The target is an acetyltransferase from Catenulispora, possibly a single domain of the protein.

Target sequence: MSDVASGEVTVVDNKERHQYEAHLDGALAGVLTYTVRDGVAVLPHTGVQPRYEGRGIGGRLAKAALDDARAQDLKVAPWCPFIAAYIEKNPEYADLVVAD

Starting antibody Fv, with its heavy chain (HC) and light chain (LC) each numbered sequentially: VH: EVKLHQSGAELVNPGASVKISCKAPGYKSDDKTMEWVKQRPGHGLEWIGEINLDIGRTNYNEKFKDKATFTADTSSNTAYMQLSSLTSDDSAVYYCAKNSFYYWGQGTTVTVSS VL: DIELTQSPSSMYASLGERVTITCKASQDIKYFINWFQQKPGKSPKTLIYHTDLLLDGVPSRFSGSGSGQDYSLIISSLEFEDMGIYYCLQYFRRPLTFGGGTKLELK

Backbone model:
């Protein structure tokens, strides 16, 4: 019987800490931080722990944050360059971006 | 272990320019943003700005907007910072950092001759 | 720009002592703070991410806490290898800004 490696990434919104959290095997693998002001979700920071890099975790965090912003009728301010690059590569989110 | 490798020390004349490189071998990061930091003896750490290596987007600290210019070579995973119109105030150790400052380069000392 | 004021600017402490270094922001930075250690002649090393997330390979004697404008780095029992300069960094707003540093020396 082969071992099944757990690879399921779960993204949760930690509203107390103002961050989306990616969890893998019960460990916090990455975060995407936010603050909401005046109908805008400001996205200043994304970080993925080194041992979890290269697994698309940053993209999972970005997708979760952008989909939730749309669902909440929020615009986004992608201060984090990663999120800015993600939106450029996924232009379906371009309508969410406010001018700086 | 990811190591950022910076170009070597520079001794330069006032008014000249210098270009510092920072290479990230094994660049499999979800976030390809490179940060640049200045440290002068006794002056602590100052954020110069950042560049995203995927799309070339930059953010500059206004203090350094006319001093530093960021570029990148995506094919070599290398970021560059050019410092122009050098004065003695530009003599410092310059660091690159990535993944939200999780990794730091070894530093590049720039000395502007008097 | 958001100003970070670190306290103390320098201190002496004994091995095994509990050490607290503080960082006060000029406005609410909502947990967007990192802590770094720098030893003489070396690059900074990140210890704490986002107020209290301890990075891999950082000893468990290090911890972070705080909220709003007031944040702390704590060393529960000082070791010889903990000597150096400690910095906080806020990333709530651009430009990113560092605290002035705290030099920790063996008593």
């Amino acid at each position: 019987m082969s071992d099944v490696a757990s690879g399921e990434v779960t993204v949760v919104d930690n509203k107390e800490r103002h961050q989306y959290e990616a969890h893998l095997d019960g460990a916090l693998a990455g975060v995407l931080t936010y603050t909401v002001r005046d109908g805008v979700a400001v996205l200043p920071h994304t970080g993925v722990q080194p041992r979890y890099e290269g697994r698309g975790i940053g993209g999972r965090l970005a997708k979760a944050a952008l989909d939730d912003a749309r669902a909440q009728d929020l615009k986004v301010a992608p201060w984090c360059p990663f999120i800015a690059a993600y939106i450029e590569k996924n232009p379906e989110y371009a309508d969410l971006v406010v001018a700086d | 272990e990811v190591k950022l490798h910076q170009s070597g020390a520079e001794l330069v004349n006032p008014g000249a320019s210098v270009k510092i490189s920072c290479k990230a071998p094994g660049y499999k990061s979800d976030d390809k943003t490179m940060e640049w930091v200045k440290q002068r003896p006794g002056h602590g750490l100052e954020w110069i700005g950042e560049i995203n290596l995927d799309i070339g987007r930059t953010n500059y600290n206004e203090k350094f907007k006319d001093k530093a210019t960021f570029t990148a070579d995506t094919s070599s995973n290398t970021a560059y910072m050019q410092l122009s119109s050098l004065t003695s105030d530009d003599s410092a150790v310059y660091y690159c950092a990535k993944n939200s400052f999780y990794y730091w380069g070894q530093g590049t000392t720039v000395t502007v001759s008097s | 720009d958001i100003e970070l004021t670190q306290s103390p600017s320098s201190m002496y402490a004994s091995l095994g002592e509990r050490v607290t270094i503080t960082c006060k922001a000029s406005q609410d930075i909502k947990y967007f703070i990192n802590w770094f250690q720098q030893k003489p002649g070396k690059s900074p090393k990140t210890l704490i991410y986002h107020t209290d997330l301890l990075l891999d390979g950082v000893p468990s004697r290090f911890s972070g806490s705080g909220s709003g404008q007031d944040y702390s780095l704590i060393i529960s029992s000082l070791e010889f290898e903990d000597m150096g300069i400690y910095y906080c960094l806020q990333y709530f707003r651009r430009p990113l800004t560092f605290g002035g540093g705290t030099k920790l020396e063996l008593k």

All the structures and binding effects described here are predicted by computation; none is measured.

The first step is HC Thr33Ser, in CDR-H1, where the threonine rests against the target's Pro81 (residues without HC or LC are the target's throughout). As modeled, the mutation appears to impair binding, and the starting design remains the running best. The variant has no reliable pose to inspect, but serine lacks threonine's methyl group, so a snug fit against the proline may be what is lost.

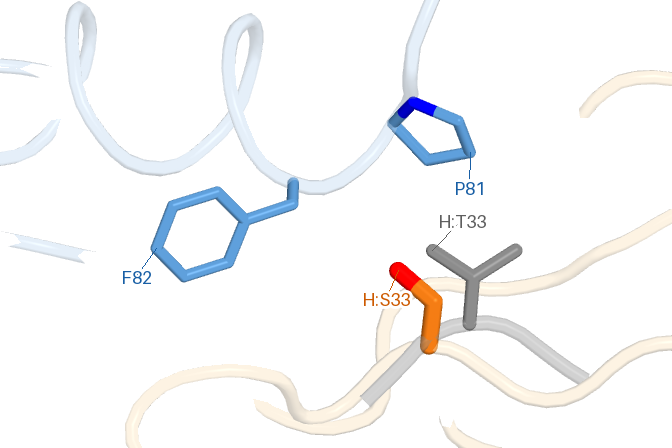
The HC Thr33Ser site near Pro81 and Phe82, with the old side chain gray, the new one orange and target residues blue. These views use one predicted model apiece and draw its polar contacts as dashes; some don't hold up in repeat predictions, and the text doesn't count them.

LC Tyr49Met replaces a framework tyrosine that lies against Val31 and His45 and hydrogen-bonds to His45 and the Gly47 backbone. The predicted verdict is roughly neutral, and the mutation is not kept. Methionine makes no lasting contact with the target. New packing by LC Lys30 on Thr35 and LC His50 on Gln19 may compensate, although other light-chain contacts slip.

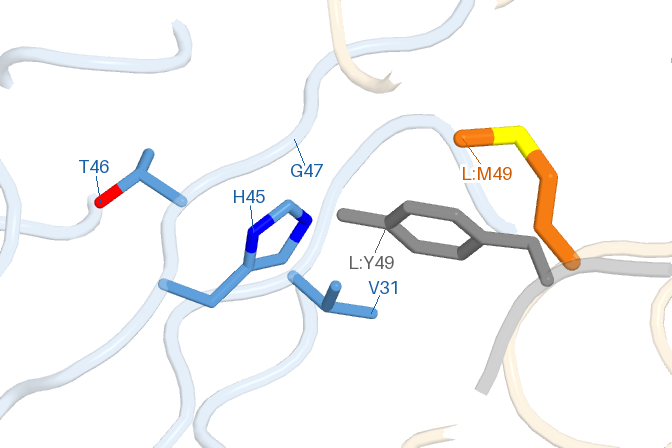
LC Tyr49Met with Val31, His45, Thr46 and Gly47.

HC Lys98Tyr changes a CDR-H3 residue with no persistent target contact. Once it is introduced, the antibody is expected to bind about as tightly as before, so the running best stands. The tyrosine does not engage the target either, which probably explains the indifference. Nearby, HC Tyr102 gains packing and HC Tyr103 bonds to Glu53, while LC Tyr49 loses its hydrogen bond to His45.

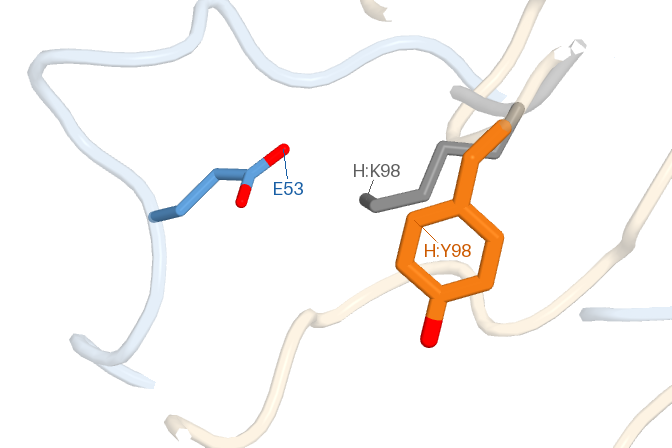
HC Lys98Tyr and the target's Glu53.

In CDR-H2, HC Asp54Tyr replaces an aspartate that forms a salt bridge with Lys89. The predicted outcome is a loss of affinity, and the aspartate stays. The complex cannot be modeled with confidence. A bulky, neutral ring cannot supply the charge pairing, which is a plausible cause.

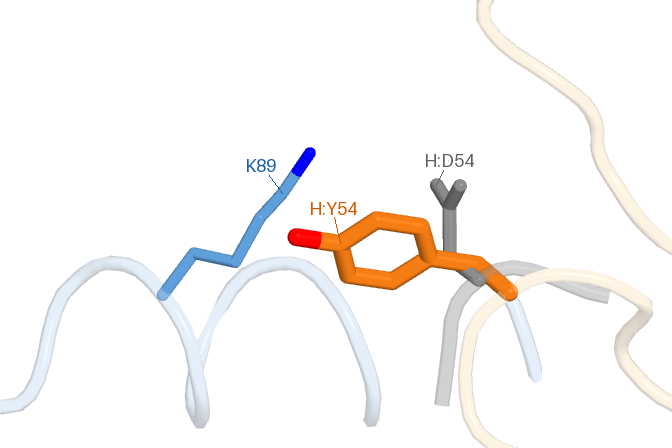
The HC Asp54Tyr site beside Lys89.

LC Tyr91Asn, in CDR-L3, swaps out a ring that packs against His45. The computed binding call is essentially no change, and we stay with the starting design. Asparagine still touches His45 and adds a hydrogen bond to it, while HC Ser100 loses its own bond to that histidine and HC Asp30 its bond to the Ile57 backbone. It looks like an even trade.

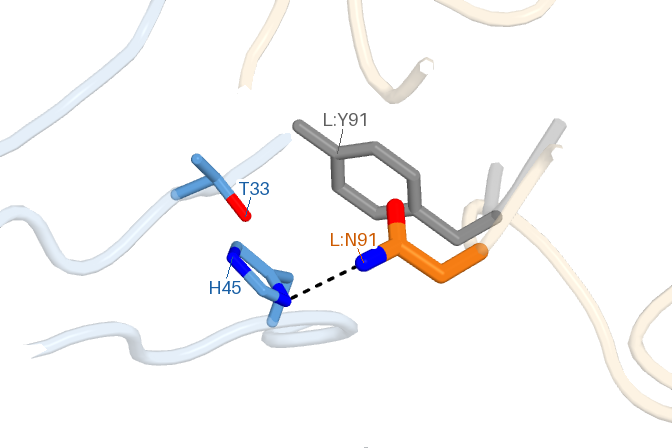
LC Tyr91Asn with Thr33 and His45.

Next comes HC Ser29Pro, at a CDR-H1 serine that hydrogen-bonds to Glu53. In the model it appears to leave binding about where it was, and it is set aside. Proline only grazes Gly54, but HC Tyr103 now packs against Glu53 and bonds to it, so the glutamate seems able to find another partner.

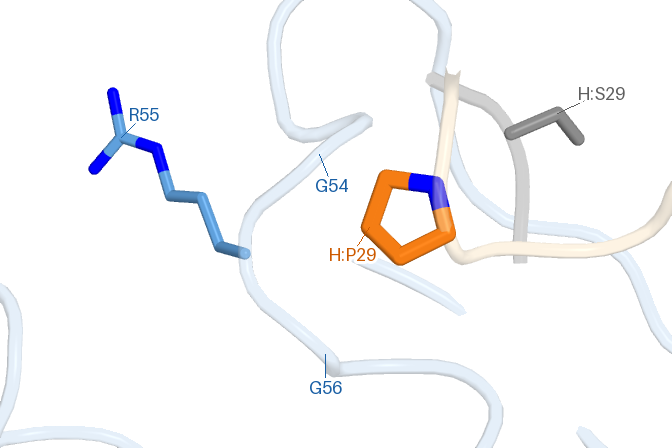
HC Ser29Pro near Gly54, Arg55 and Gly56, with the old binder superimposed on the new pose.

HC Ser29Leu takes the hydroxyl that bonds to Glu53 away from the same position. The verdict is again neutral for predicted binding, and serine is retained. Leucine leans on Glu53 instead, and HC Tyr102 picks up Val48 and Gln49. Together with the proline result, this suggests that the serine's hydrogen bond is dispensable.

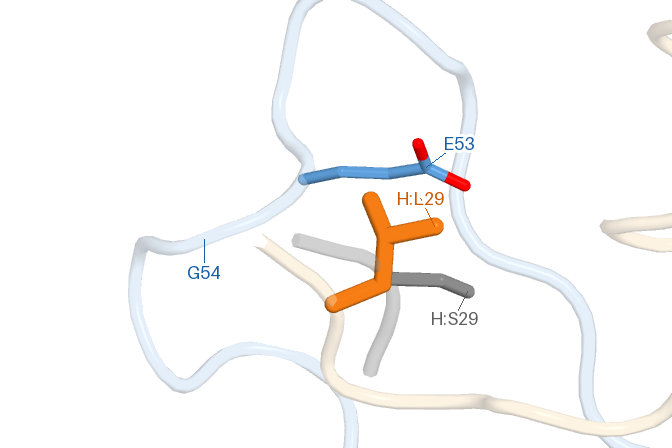
HC Ser29Leu with Glu53 and Gly54.

LC Phe32Leu alters a CDR-L1 ring that sits on Thr33 and Pro44. With this mutation the antibody is predicted to become a much tighter binder, and the variant is the new running best. Leucine packs against Pro44 and His45, and the heavy-chain contacts rearrange. HC Arg57 gains a salt bridge with Glu88, and HC Asp30 makes a backbone hydrogen bond to Glu53, at the price of bringing like charges together. HC Asn99 and HC Ser100 lose hydrogen bonds to the strand from His45 to Val48. My reading is that a smaller aliphatic side chain lets the Fv seat better, though the contacts alone do not explain so large a gain.

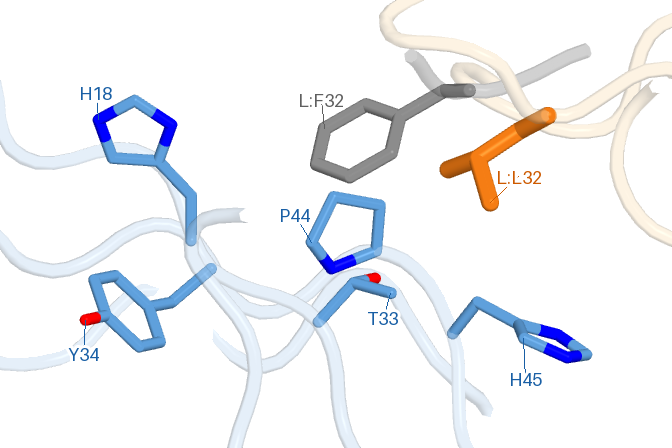
LC Phe32Leu with His18, Thr33, Tyr34, Pro44 and His45.

On that background, LC Phe92Leu makes the same substitution in CDR-L3, where the phenylalanine now touches Pro44 and Trp79. The prediction is reduced affinity, so phenylalanine stays. Leucine holds on to Pro44 but loses Trp79, and gains in CDR-L2, including a salt bridge from LC Asp52 to Arg17, do not make up for it. This position probably needs the ring's reach to cover the tryptophan.

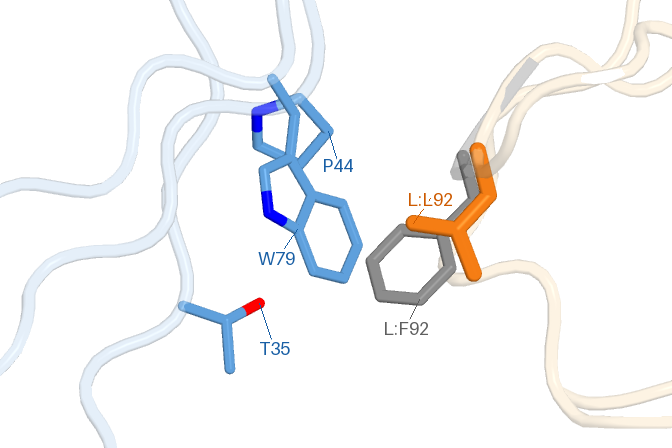
LC Phe92Leu with Thr35, Pro44 and Trp79.

HC Tyr102Glu replaces a CDR-H3 tyrosine that packs against Pro50. The computed call against the target is a large loss, and the mutation is dropped. No dependable pose emerges. Aromatic rings pack well on proline, whereas glutamate offers little nonpolar surface and brings a negative charge toward the loop carrying Glu53; either could be responsible.

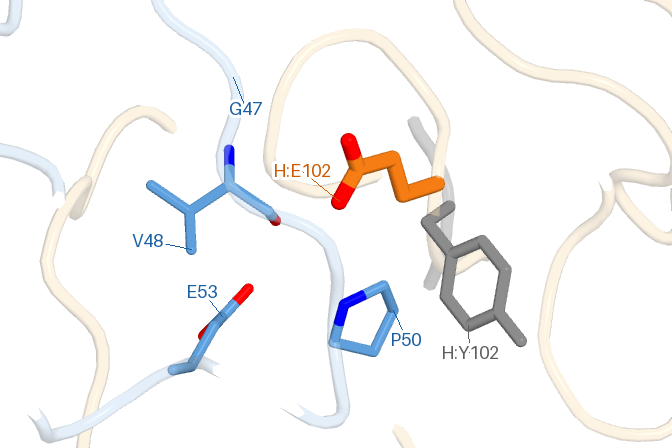
The HC Tyr102Glu site with Gly47, Val48, Pro50 and Glu53.

HC Ile55His changes a CDR-H2 residue lying along a target helix, against Ala85, Glu88 and Lys89. Modeling indicates that it weakens binding, and the running best is unchanged. Histidine keeps Ala85 and Glu88 but gives up Lys89. A flat, polar ring is presumably a poorer match than isoleucine for the alanine and the aliphatic stems of its charged neighbors.

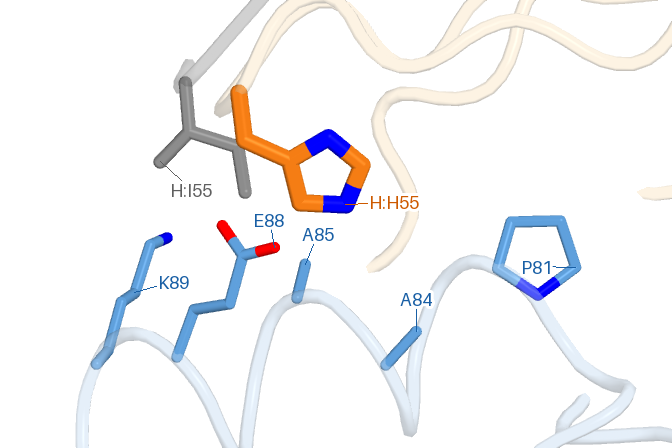
HC Ile55His with Ala85, Glu88, Lys89 and nearby residues.

LC Tyr49Ile returns to the framework tyrosine, which in the running best packs against His45 and hydrogen-bonds to it. The predicted verdict is strongly destabilizing, so tyrosine stays. Isoleucine has no stable target contact, and HC Asp30 loses Val48. Methionine also lost contact here with little effect, so the missing tyrosine interactions cannot be the whole story. Beta branching may fit poorly, or the tyrosine may matter more alongside LC Leu32; the two variants cannot separate these possibilities.

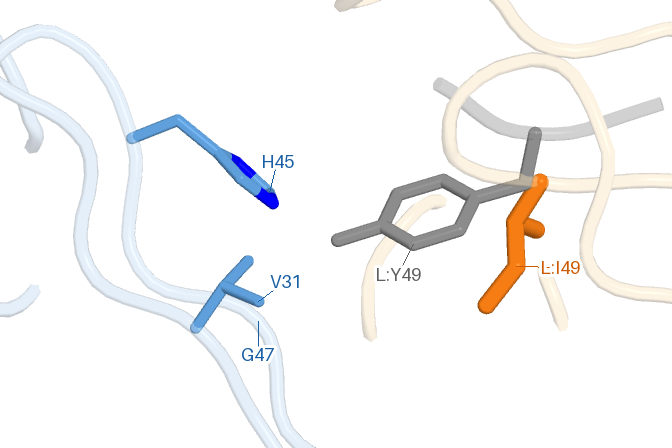
LC Tyr49Ile with Val31, His45 and Gly47.

HC Asp30Glu lengthens a CDR-H1 side chain by one methylene. The aspartate packs on Val48 and Gly58, bonds to the Gly58 backbone, and sits close to the like-charged Glu53, to which its own backbone bonds. With glutamate in place, the antibody is expected to bind more tightly, and this becomes the running best, carrying LC Leu32 with it. The new residue packs against Gly56, Gly58 and Phe82 and hydrogen-bonds to the backbone of Ile57, Gly58 and Gly59. These residues begin a helix, where free amide groups and the helix dipole welcome a carboxylate. The extra length probably lets the charge settle there, clear of Glu53, which now bonds to HC Tyr103.

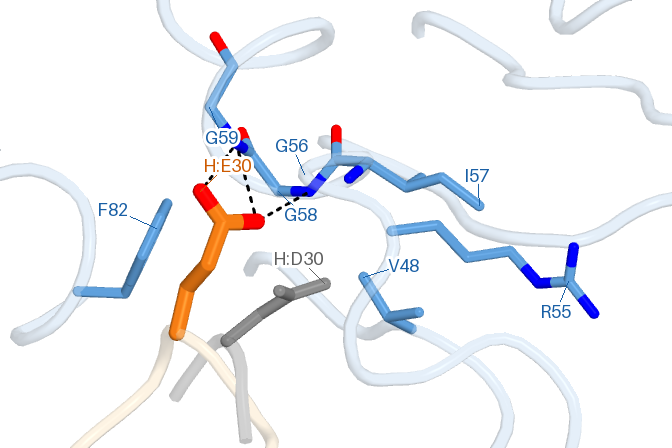
HC Asp30Glu with Val48, Phe82 and the stretch from Arg55 to Gly59.

LC His50Phe, in CDR-L2, replaces a histidine that hydrogen-bonds to Gln19 and touches Val31. The predicted result is a steep drop in affinity, and histidine is kept. Phenylalanine lies against Arg17, Gln19 and Thr33 but cannot make the hydrogen bond, and it leaves Val31. In these largely polar surroundings, packing seems a poor substitute for a matched polar partner.

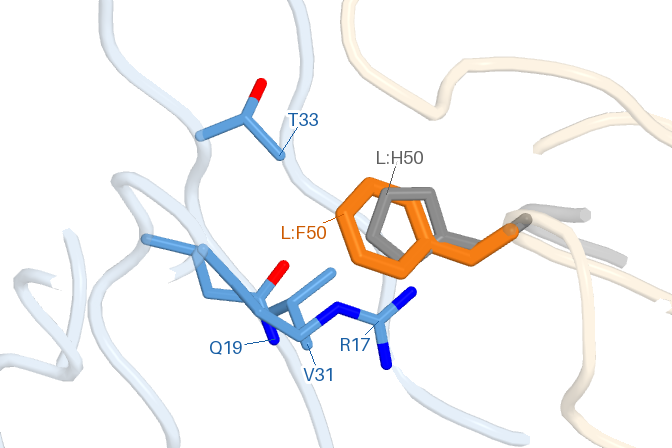
LC His50Phe with Arg17, Gln19, Val31 and Thr33.

LC Arg93Trp changes a CDR-L3 arginine that rests on Trp79. The binding call from the model is a loss, so the mutation is not carried forward. The indole spreads across Thr35, Arg37, Val42, Pro44 and Trp79, but LC Leu32 comes off Pro44 and His45, and LC Tyr49 no longer packs on His45. The bulky ring apparently buys its own contacts by displacing more valuable ones.

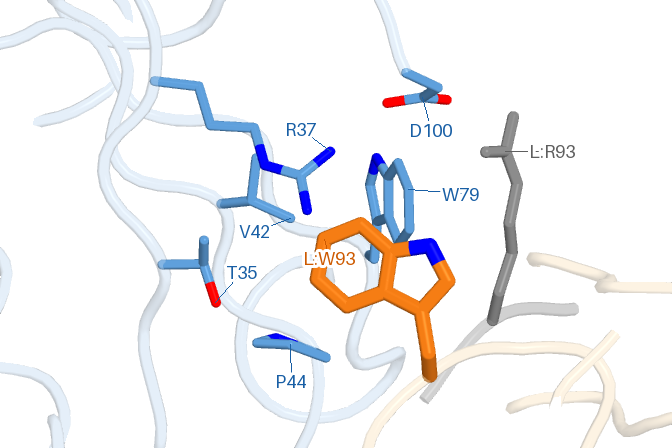
LC Arg93Trp with Thr35, Arg37, Val42, Pro44 and Trp79.

HC Thr33Arg revisits the threonine that packs on Pro81. As modeled, it appears to impair binding severely, and threonine remains. There is no trustworthy pose, so I can only suggest that a long, charged side chain cannot be accommodated. With serine also unfavorable, the site seems to prefer something compact with a little nonpolar surface.

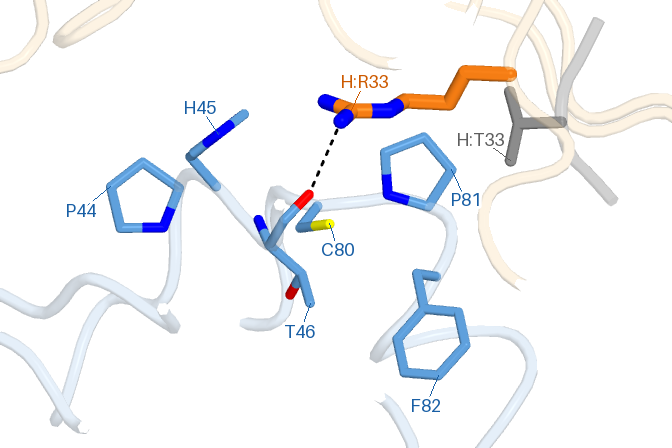
The HC Thr33Arg site with Pro44 to Thr46 and Cys80 to Phe82.

HC Asp31Gly removes a CDR-H1 side chain that lies against Phe82. The computed verdict is heavily destabilizing, and the running best holds. Glycine makes no sustained contact, and the neighboring HC Glu30 loses its bond to the Gly59 backbone. Besides uncovering Phe82, glycine may loosen the loop that aims the glutamate at the helix.

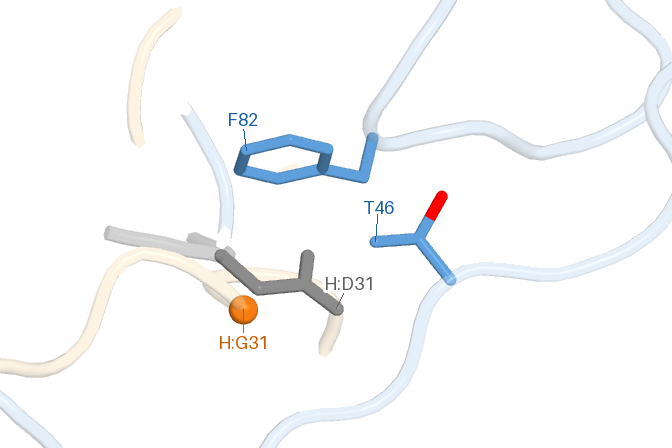
HC Asp31Gly with Thr46 and Phe82.

LC Leu32Tyr puts a ring in place of the leucine, which by now touches Thr33, Pro44 and His45. Once it is introduced, the antibody is predicted to be a far weaker binder, so leucine stays. Tyrosine hydrogen-bonds to the backbone of Arg17, His18 and Tyr34 and keeps Thr33, but it abandons Pro44 and His45, while LC Phe92 loses Pro44 and Trp79. Like the original phenylalanine, it misses His45, which supports the idea that an aromatic ring here keeps the light chain from seating well.

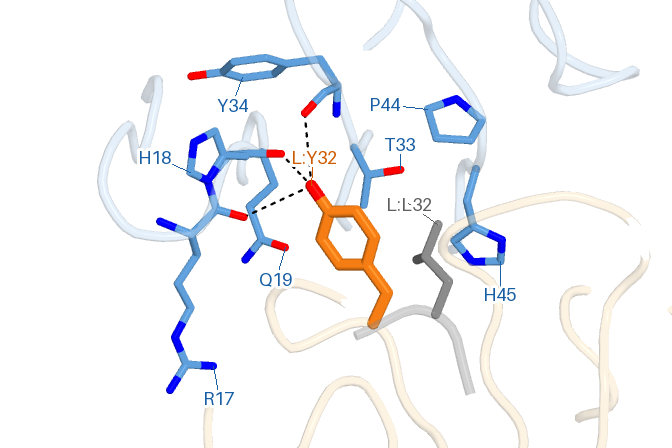
LC Leu32Tyr with Arg17 to Gln19, Thr33, Tyr34, Pro44 and His45.

The best design overall carries LC Phe32Leu and HC Asp30Glu. It has a confidently modeled interface and is predicted to bind far better than the starting antibody.

Final sequence: VH: EVKLHQSGAELVNPGASVKISCKAPGYKSEDKTMEWVKQRPGHGLEWIGEINLDIGRTNYNEKFKDKATFTADTSSNTAYMQLSSLTSDDSAVYYCAKNSFYYWGQGTTVTVSS VL: DIELTQSPSSMYASLGERVTITCKASQDIKYLINWFQQKPGKSPKTLIYHTDLLLDGVPSRFSGSGSGQDYSLIISSLEFEDMGIYYCLQYFRRPLTFGGGTKLELK

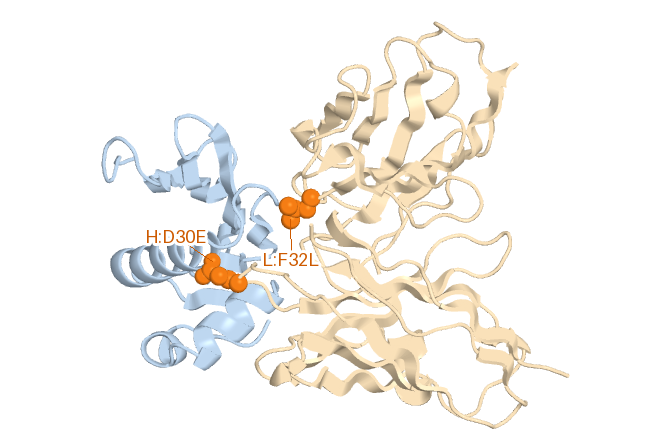
The final complex, with the target pale blue, the binder pale orange and the mutated side chains as orange spheres.

On the light-chain side, the predictions favor close packing around the target's Pro44, His45 and Trp79. That means leucine rather than an aromatic ring at LC 32, phenylalanine at LC 92, and arginine rather than tryptophan at LC 93. Histidine at LC 50 provides a polar partner for Gln19, and tyrosine is the safest choice at LC 49.

On the heavy-chain side, they favor a glutamate at HC 30, long enough to reach the backbone of Ile57 to Gly59, with HC Asp31 beside it against Phe82. Pro81 is best met by threonine at HC 33, Pro50 by tyrosine at HC 102, and the helix from Ala85 to Lys89 by an acidic HC 54 and an aliphatic HC 55. HC 29, HC 98 and LC 91 tolerate the substitutions tried in the starting design, without predicted benefit.

The models argue against charged side chains at the positions facing Pro50 and Pro81, glycine at HC 31, isoleucine at LC 49, and large rings that add contacts of their own while pulling the light chain off Pro44 and His45.